Side-chain swaps in a minibinder against pyrrolidone-carboxylate peptidase

A protein surface that mixes charged, polar and nonpolar groups poses an awkward chemical problem. A binder has to displace water from whatever it covers, and each of its side chains must repay that cost with the neighbours it finds there. The site in this case, on pyrrolidone-carboxylate peptidase from Armatimonadota, spread such a mixture across helix, strand and loop.

The target sequence was: MHDSLDSVFVTGFGPFRSVVHNSSEAVAPLLGFEHRILDVTFEAIEEFLATFPRDRRRVLMLLGHSSFCVLPQLECLAKNFMGELCDNQGVQFGPGPIDPAGPNQRAGTLWRKALTAAPDDEFEVSTDAGKYLCNYLYYRALAEFPDWRVGFLHLPPLDVLGVGEQARRAQSALEWEFPS

The starting design, a 94-residue minibinder, was: MARRKSRSIFPKKDKKVMKAARDIAEEIIKKYPPDSAKILKELVKVDSGELKEIRFRVLILVDENGDEFADAIVYDENNNELGEYILYKEDLKK

The predicted pose of the binder on its target:
Amino acid sequence: MHDSLDSVFVTGFGPFRSVVHNSSEAVAPLLGFEHRILDVTFEAIEEFLATFPRDRRRVLMLLGHSSFCVLPQLECLAKNFMGELCDNQGVQFGPGPIDPAGPNQRAGTLWRKALTAAPDDEFEVSTDAGKYLCNYLYYRALAEFPDWRVGFLHLPPLDVLGVGEQARRAQSALEWEFPS
Amino acid sequence: MARRKSRSIFPKKDKKVMKAARDIAEEIIKKYPPDSAKILKELVKVDSGELKEIRFRVLILVDENGDEFADAIVYDENNNELGEYILYKEDLKK
Repeated sequence: MHDSLDSVFVTGFGPFRSVVHNSSEAVAPLLGFEHRILDVTFEAIEEFLATFPRDRRRVLMLLGHSSFCVLPQLECLAKNFMGELCDNQGVQFGPGPIDPAGPNQRAGTLWRKALTAAPDDEFEVSTDAGKYLCNYLYYRALAEFPDWRVGFLHLPPLDVLGVGEQARRAQSALEWEFPS
Repeated sequence: MARRKSRSIFPKKDKKVMKAARDIAEEIIKKYPPDSAKILKELVKVDSGELKEIRFRVLILVDENGDEFADAIVYDENNNELGEYILYKEDLKK
């Protein structure tokens, strides 16, 4: 019972706020794995977490768009915090802890070898997945699937790095973790 | 339930590598707050006597009980994982 590329499931996010072309929505379908695009809502995230099959151990690669990064970011951890911004349905969860009983951070469990092996001109290591639904999903998924390999990759805007190159880099990060 | 304690998880035990991991974890946890990550490398004279480049990823985290710890993953020069060292701040030498 070994984690492998055959176990990978990918999520991306759809449009939100001023982001019409979400990098993760464009990249997720190109990777060749089962995937789902989530609406940027707490409801969609919680439905995904509640209903996703647990009949076998999976590798979850969670993708999100960052308007601020220029390199794909390997997210080392999720913080137990949701900021004050509303989701796409106008729901305001925060500001405050995602789980008042939970730890202040949850360490990612997917990115291990990639953190030292991936070229530093192709990836950035990050400890700040933000305070919006990317970080919310990451924290919640790490809590929900504690014995799975769960990681988050933040993706730059498509006009900063083209979708094909983003897909190649996302695939290569997984191949560091699960070489053929 | 019993408190979590500092520990090492190395499939192949190398005393010099394990000591380097503890020393690095100790240095980083003393210097940086929770939510920090440090990626770094050191030349380590391993148990065989050979100098090897050893690489580290150190996270500073706070567990569910509010206890601060360093989580150091340790790699060889080819980025193969050698082991992991968990160092709780409360276990530091005075």

All structures and binding outcomes described here came from a predictive model, and none was measured. Each variant carried one swap and was compared with the parent sequence, meaning the best design at that point.

The first variant, N79D, changed a binder loop asparagine that hydrogen-bonded to target T116 and rested against both T116 and A117. Following the swap, the complex was predicted to be less stable. No reliable bound structure emerged, so the new contacts were unknown. Aspartate has nearly the shape of asparagine, but its side chain is charged and cannot donate a hydrogen bond, and either difference may have mattered.

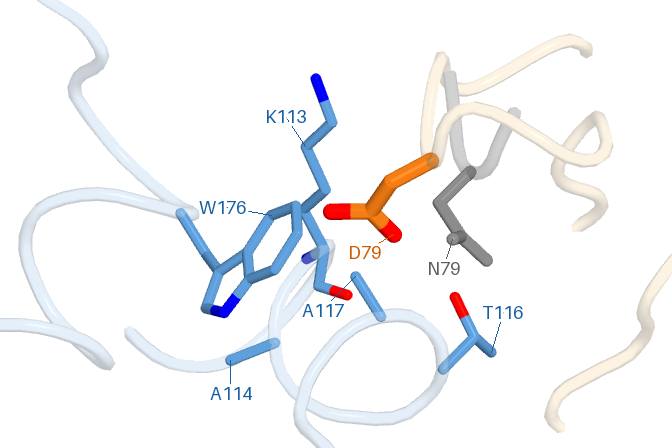
Binder swap N79D laid onto the parent's pose near target K113, A114, T116, A117 and W176, with the old side chain gray, the new one orange and target residues blue. These views use one predicted model apiece and draw its polar contacts as dashes; the text counts only contacts that most of the models share.

P34Y replaced a binder loop proline that only grazed target Q105. For predicted binding, this swap was harmful. The model could not place the variant with confidence, and so faint an original contact did not explain the loss. Proline restricts the backbone, so it may have helped to shape the loop.

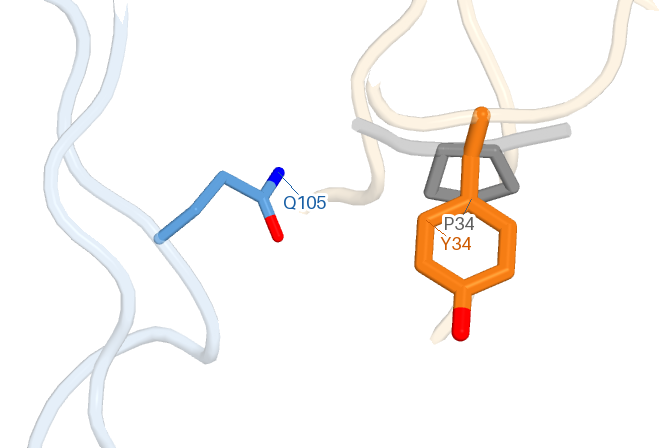
Binder swap P34Y beside target Q105.

On the binder's third strand, R57L exchanged an arginine that lay against target L115. Modelled binding was impaired, and the position of the binder became uncertain. Pairing leucine with leucine looks attractive, but the shorter, branched side chain may have lacked the reach of arginine's flexible stem.

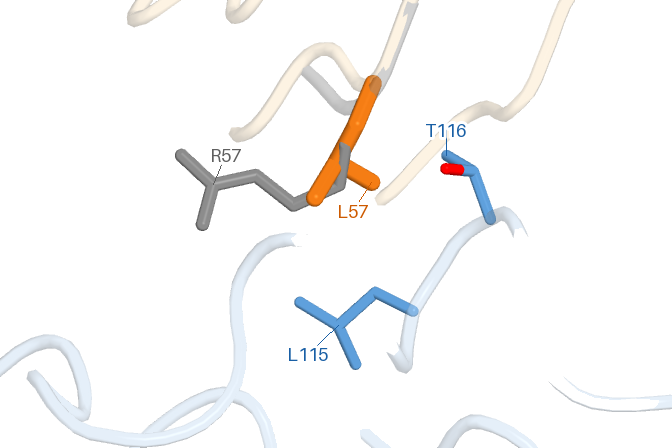
Binder swap R57L near target L115 and T116.

N80L altered a binder loop asparagine that formed a hydrogen bond with target K113. With this swap, the binder was expected to hold the target less strongly. There was no trustworthy arrangement to inspect, though a leucine side chain cannot hydrogen-bond and was plausibly a poor neighbour for a charged lysine.

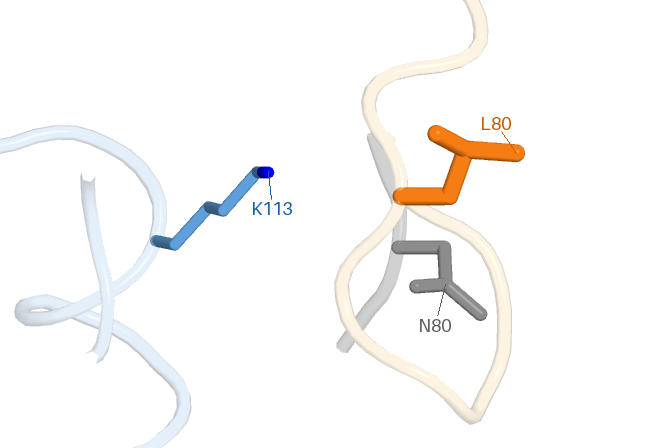
Binder swap N80L beside target K113.

In the binder's second strand, I39H replaced an isoleucine that brushed target L115 and T116. The computed complex was less stable after the change, and its geometry was unresolved. A flat, polar ring may have suited the target leucine and the threonine's methyl group less well than a hydrocarbon side chain did.

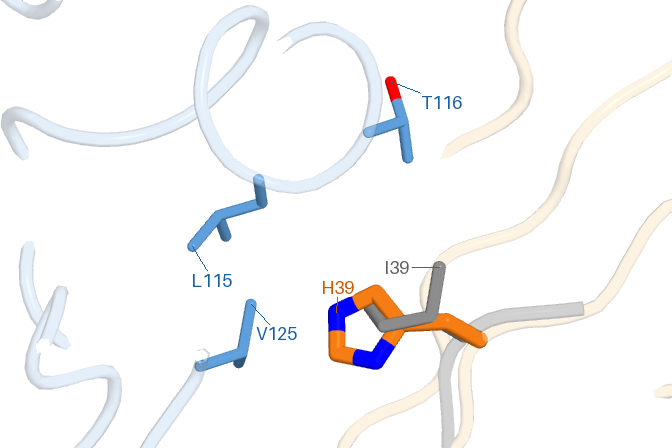
Binder swap I39H near target L115, T116 and V125.

A37H, on the same binder strand, enlarged an alanine in marginal contact with target C76 and T127. The swap was predicted to harm binding. The histidine's contacts could not be assigned, but its bulk or polarity may have been hard to accommodate where only a methyl group had been.

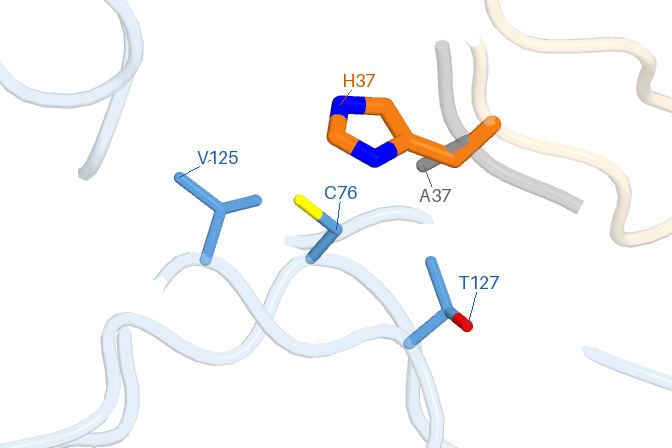
Binder swap A37H near target C76, V125 and T127.

E84H changed a glutamate on the binder's fifth strand that just reached target R112. Binding under this swap was impaired in the prediction, which offered no dependable view of the complex. Histidine is mostly uncharged at neutral pH, so the variant probably lost an attraction to the arginine, a force that can act without close contact.

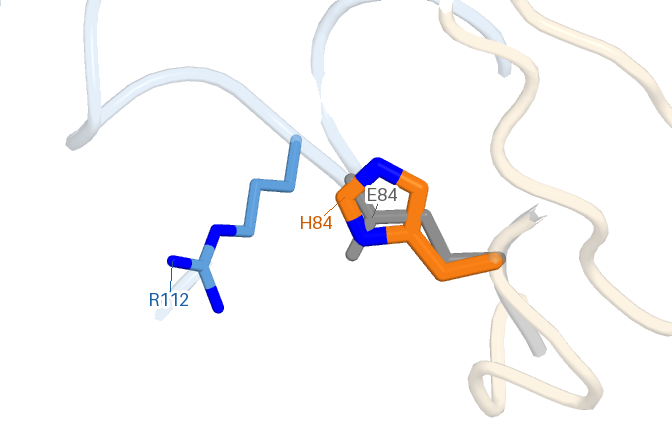
Binder swap E84H beside target R112.

Y75F removed the hydroxyl from a tyrosine on the binder's fourth strand, which had hydrogen-bonded to the backbone of target R112 and leaned on R112 and T116. Edited this way, the binder was predicted to bind far more strongly, and the variant became the parent sequence. The phenylalanine kept both neighbours and also met target K113. Elsewhere, binder I39 settled against target T116 and binder L59 against target A107, while binder N79 lost its packing with target T116. The hydroxyl may have cost more to strip of water than its hydrogen bond returned, or it may have prevented a closer fit.

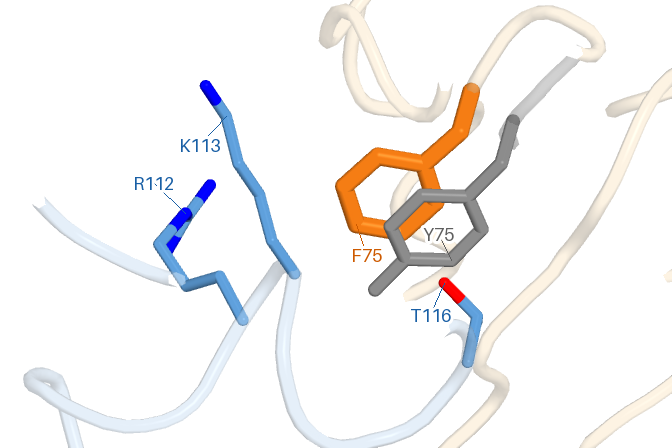
Binder swap Y75F among target R112, K113 and T116.

V62S changed a valine on the binder's third strand that touched target N104 and made backbone hydrogen bonds with N104 and Q105. Following this swap, the modelled complex was more stable, and S62 was carried forward with F75. The serine kept the backbone bond to target Q105 but lost the contacts with N104. Those losses did not explain the gain, although a small polar residue may have sat more comfortably beside the target's amide side chains.

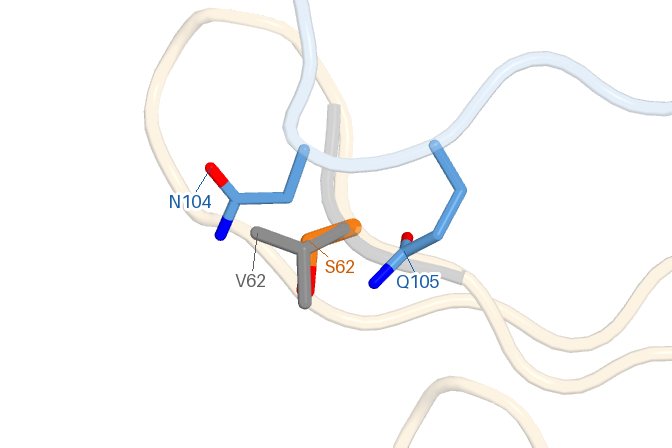
Binder swap V62S near target N104 and Q105.

D35G removed a side chain from the binder's second strand. The aspartate had lain against target K79 and Q105, forming a salt bridge with the former and a hydrogen bond with the latter, along with a backbone hydrogen bond to target T127. For predicted binding the swap was beneficial, and it joined the parent sequence. The glycine made only glancing contact with target L77, Q105 and T127, so the contacts again gave no explanation. Perhaps confining a carboxylate there had cost more than its interactions repaid.

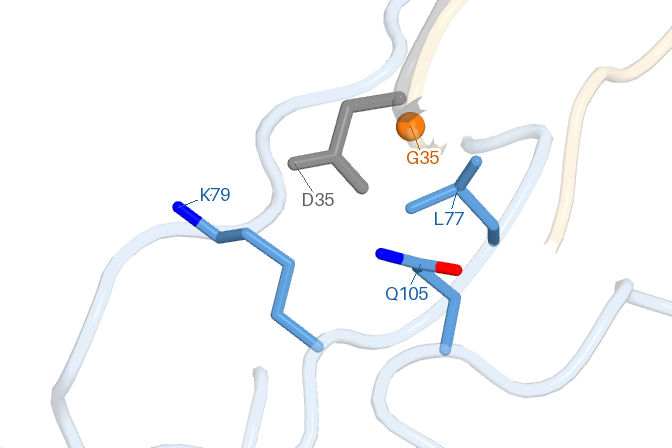
Binder swap D35G near target L77, K79 and Q105.

A37V replaced the binder's second-strand alanine, which by now rested on target C76. Computed binding was roughly preserved, and the parent sequence kept its alanine. The valine reached target T127 as well as C76, but binder L59 lost its own contact with C76, so gain and loss may have cancelled. Together with A37H, tested in an earlier parent, this suggested room for a modest nonpolar group but not for a larger polar ring.

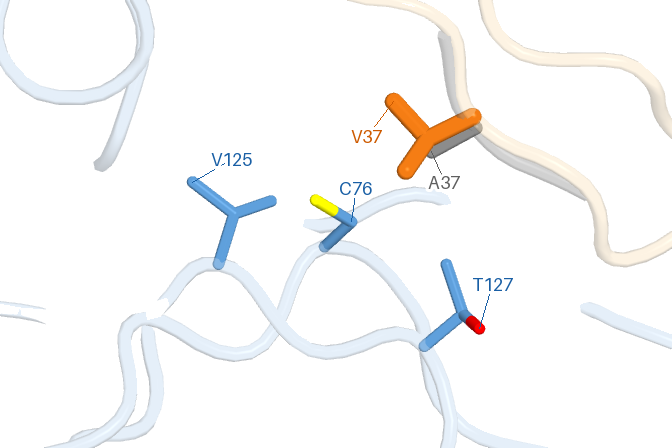
Binder swap A37V near target C76, V125 and T127.

K15L changed a lysine in the binder's first helix that had no lasting contact with the target. The edited binder was expected to bind about as strongly, and the swap was not kept. The leucine also stayed clear of the target, which probably explained why losing a charge mattered so little.

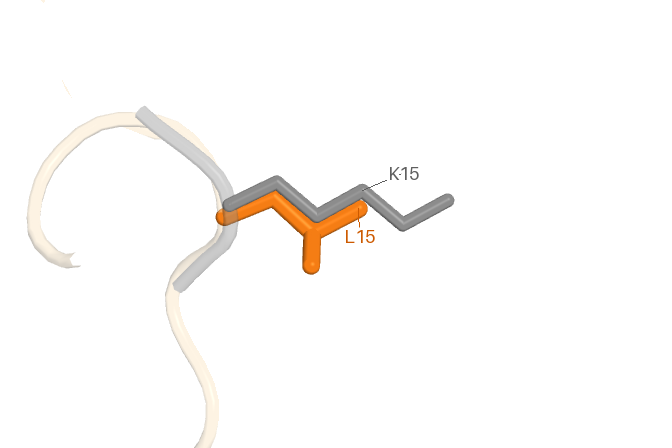
Binder swap K15L, with no target residue close enough to be drawn.

E81Q neutralized a binder loop glutamate that formed a salt bridge with target R112. The resulting complex was predicted to be less stable, so the glutamate stayed. The glutamine only skimmed the arginine, and the salt bridge that binder E84 had by then formed with it also disappeared. Since the two side chains are similar in size, charge was the likely cause, and binder E81 may have held the arginine where E84 could reach it.

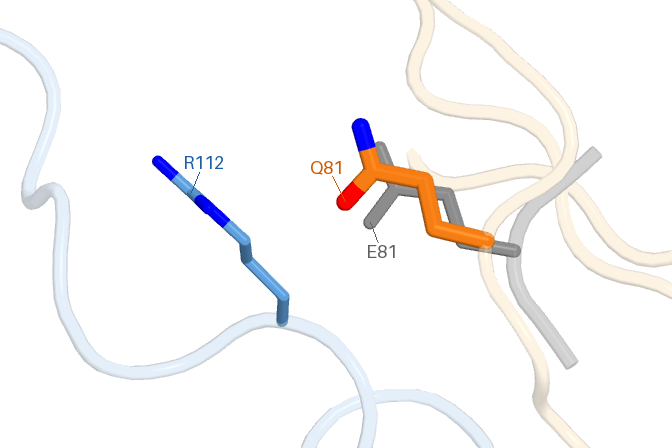
Binder swap E81Q beside target R112.

I39N put an amide in place of the binder's second-strand isoleucine, now seated against target L115 and T116. For modelled binding this was very harmful, and the variant was set aside. The asparagine still touched target T116 and gained a hydrogen bond to the backbone of L115, but no longer nestled against that leucine. As with I39H, a polar group seemed a poor substitute for nonpolar contact, even with a new hydrogen bond.

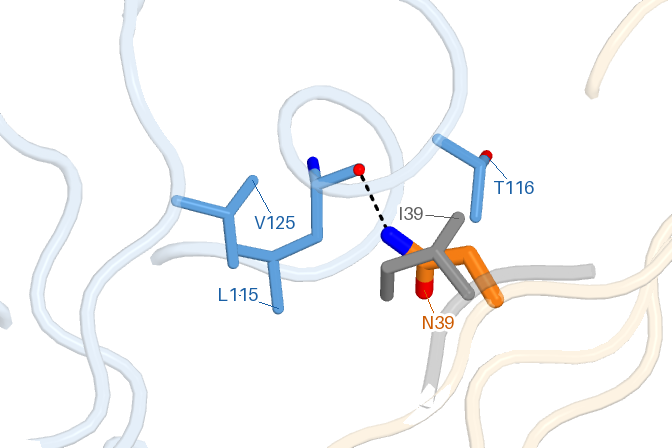
Binder swap I39N near target L115, T116 and V125.

E64Y replaced a binder loop glutamate that lay against target P103. Predicted binding was essentially preserved, and the parent sequence was unchanged. The tyrosine covered target G102 and P103 and hydrogen-bonded to R106. The added contacts brought no evident benefit, possibly because they only offset the cost of ordering a large side chain in a loop.

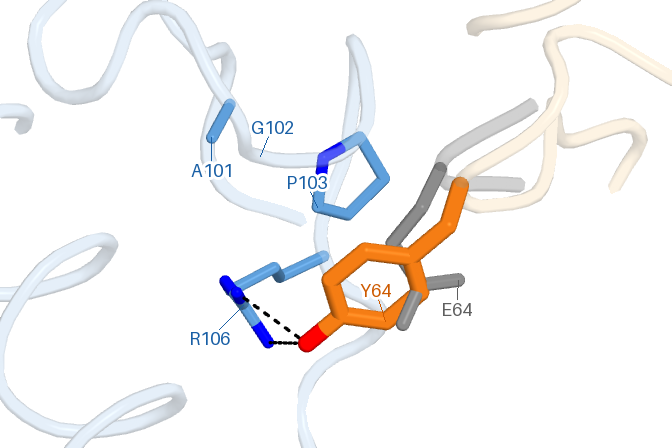
Binder swap E64Y near target A101, G102, P103 and R106.

The best design overall combined Y75F, V62S and D35G. It was predicted to bind far better than the starting design, and its interface was modelled with confidence.

Its sequence was: MARRKSRSIFPKKDKKVMKAARDIAEEIIKKYPPGSAKILKELVKVDSGELKEIRFRVLILSDENGDEFADAIVFDENNNELGEYILYKEDLKK

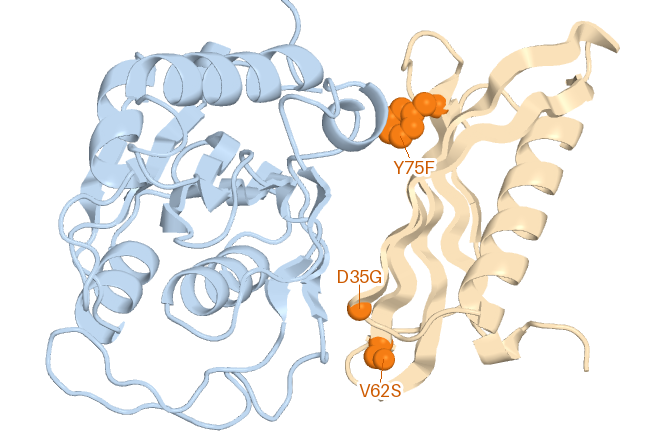
The whole final complex, with the target pale blue, the binder pale orange and the side chains that differ from the start shown as orange spheres.

Against this target, the predictions favored nonpolar contact along the stretch from R112 to T116. Binder position 75 did much better with phenylalanine than with tyrosine, and position 39 did better with isoleucine than with either polar replacement. They also favored glutamates at binder positions 81 and 84 to pair with target R112, arginine at 57 against target L115, and asparagine at 79 to hydrogen-bond with target T116. Binder L59, L61 and I73 supplied further packing but were never varied.

Near target Q105, the predictions preferred small binder residues, glycine at 35 and serine at 62. Binder position 37 accepted alanine or valine, and positions 15 and 64 tolerated the swaps tried. The binder changes to avoid were polar groups at 39, histidine at 37, loss of negative charge at 81 or 84 and, at least in the starting design, P34Y, R57L, N79D and N80L. Extra hydrogen bonds were an unreliable guide, since each swap that improved predicted binding gave up hydrogen bonding to the target.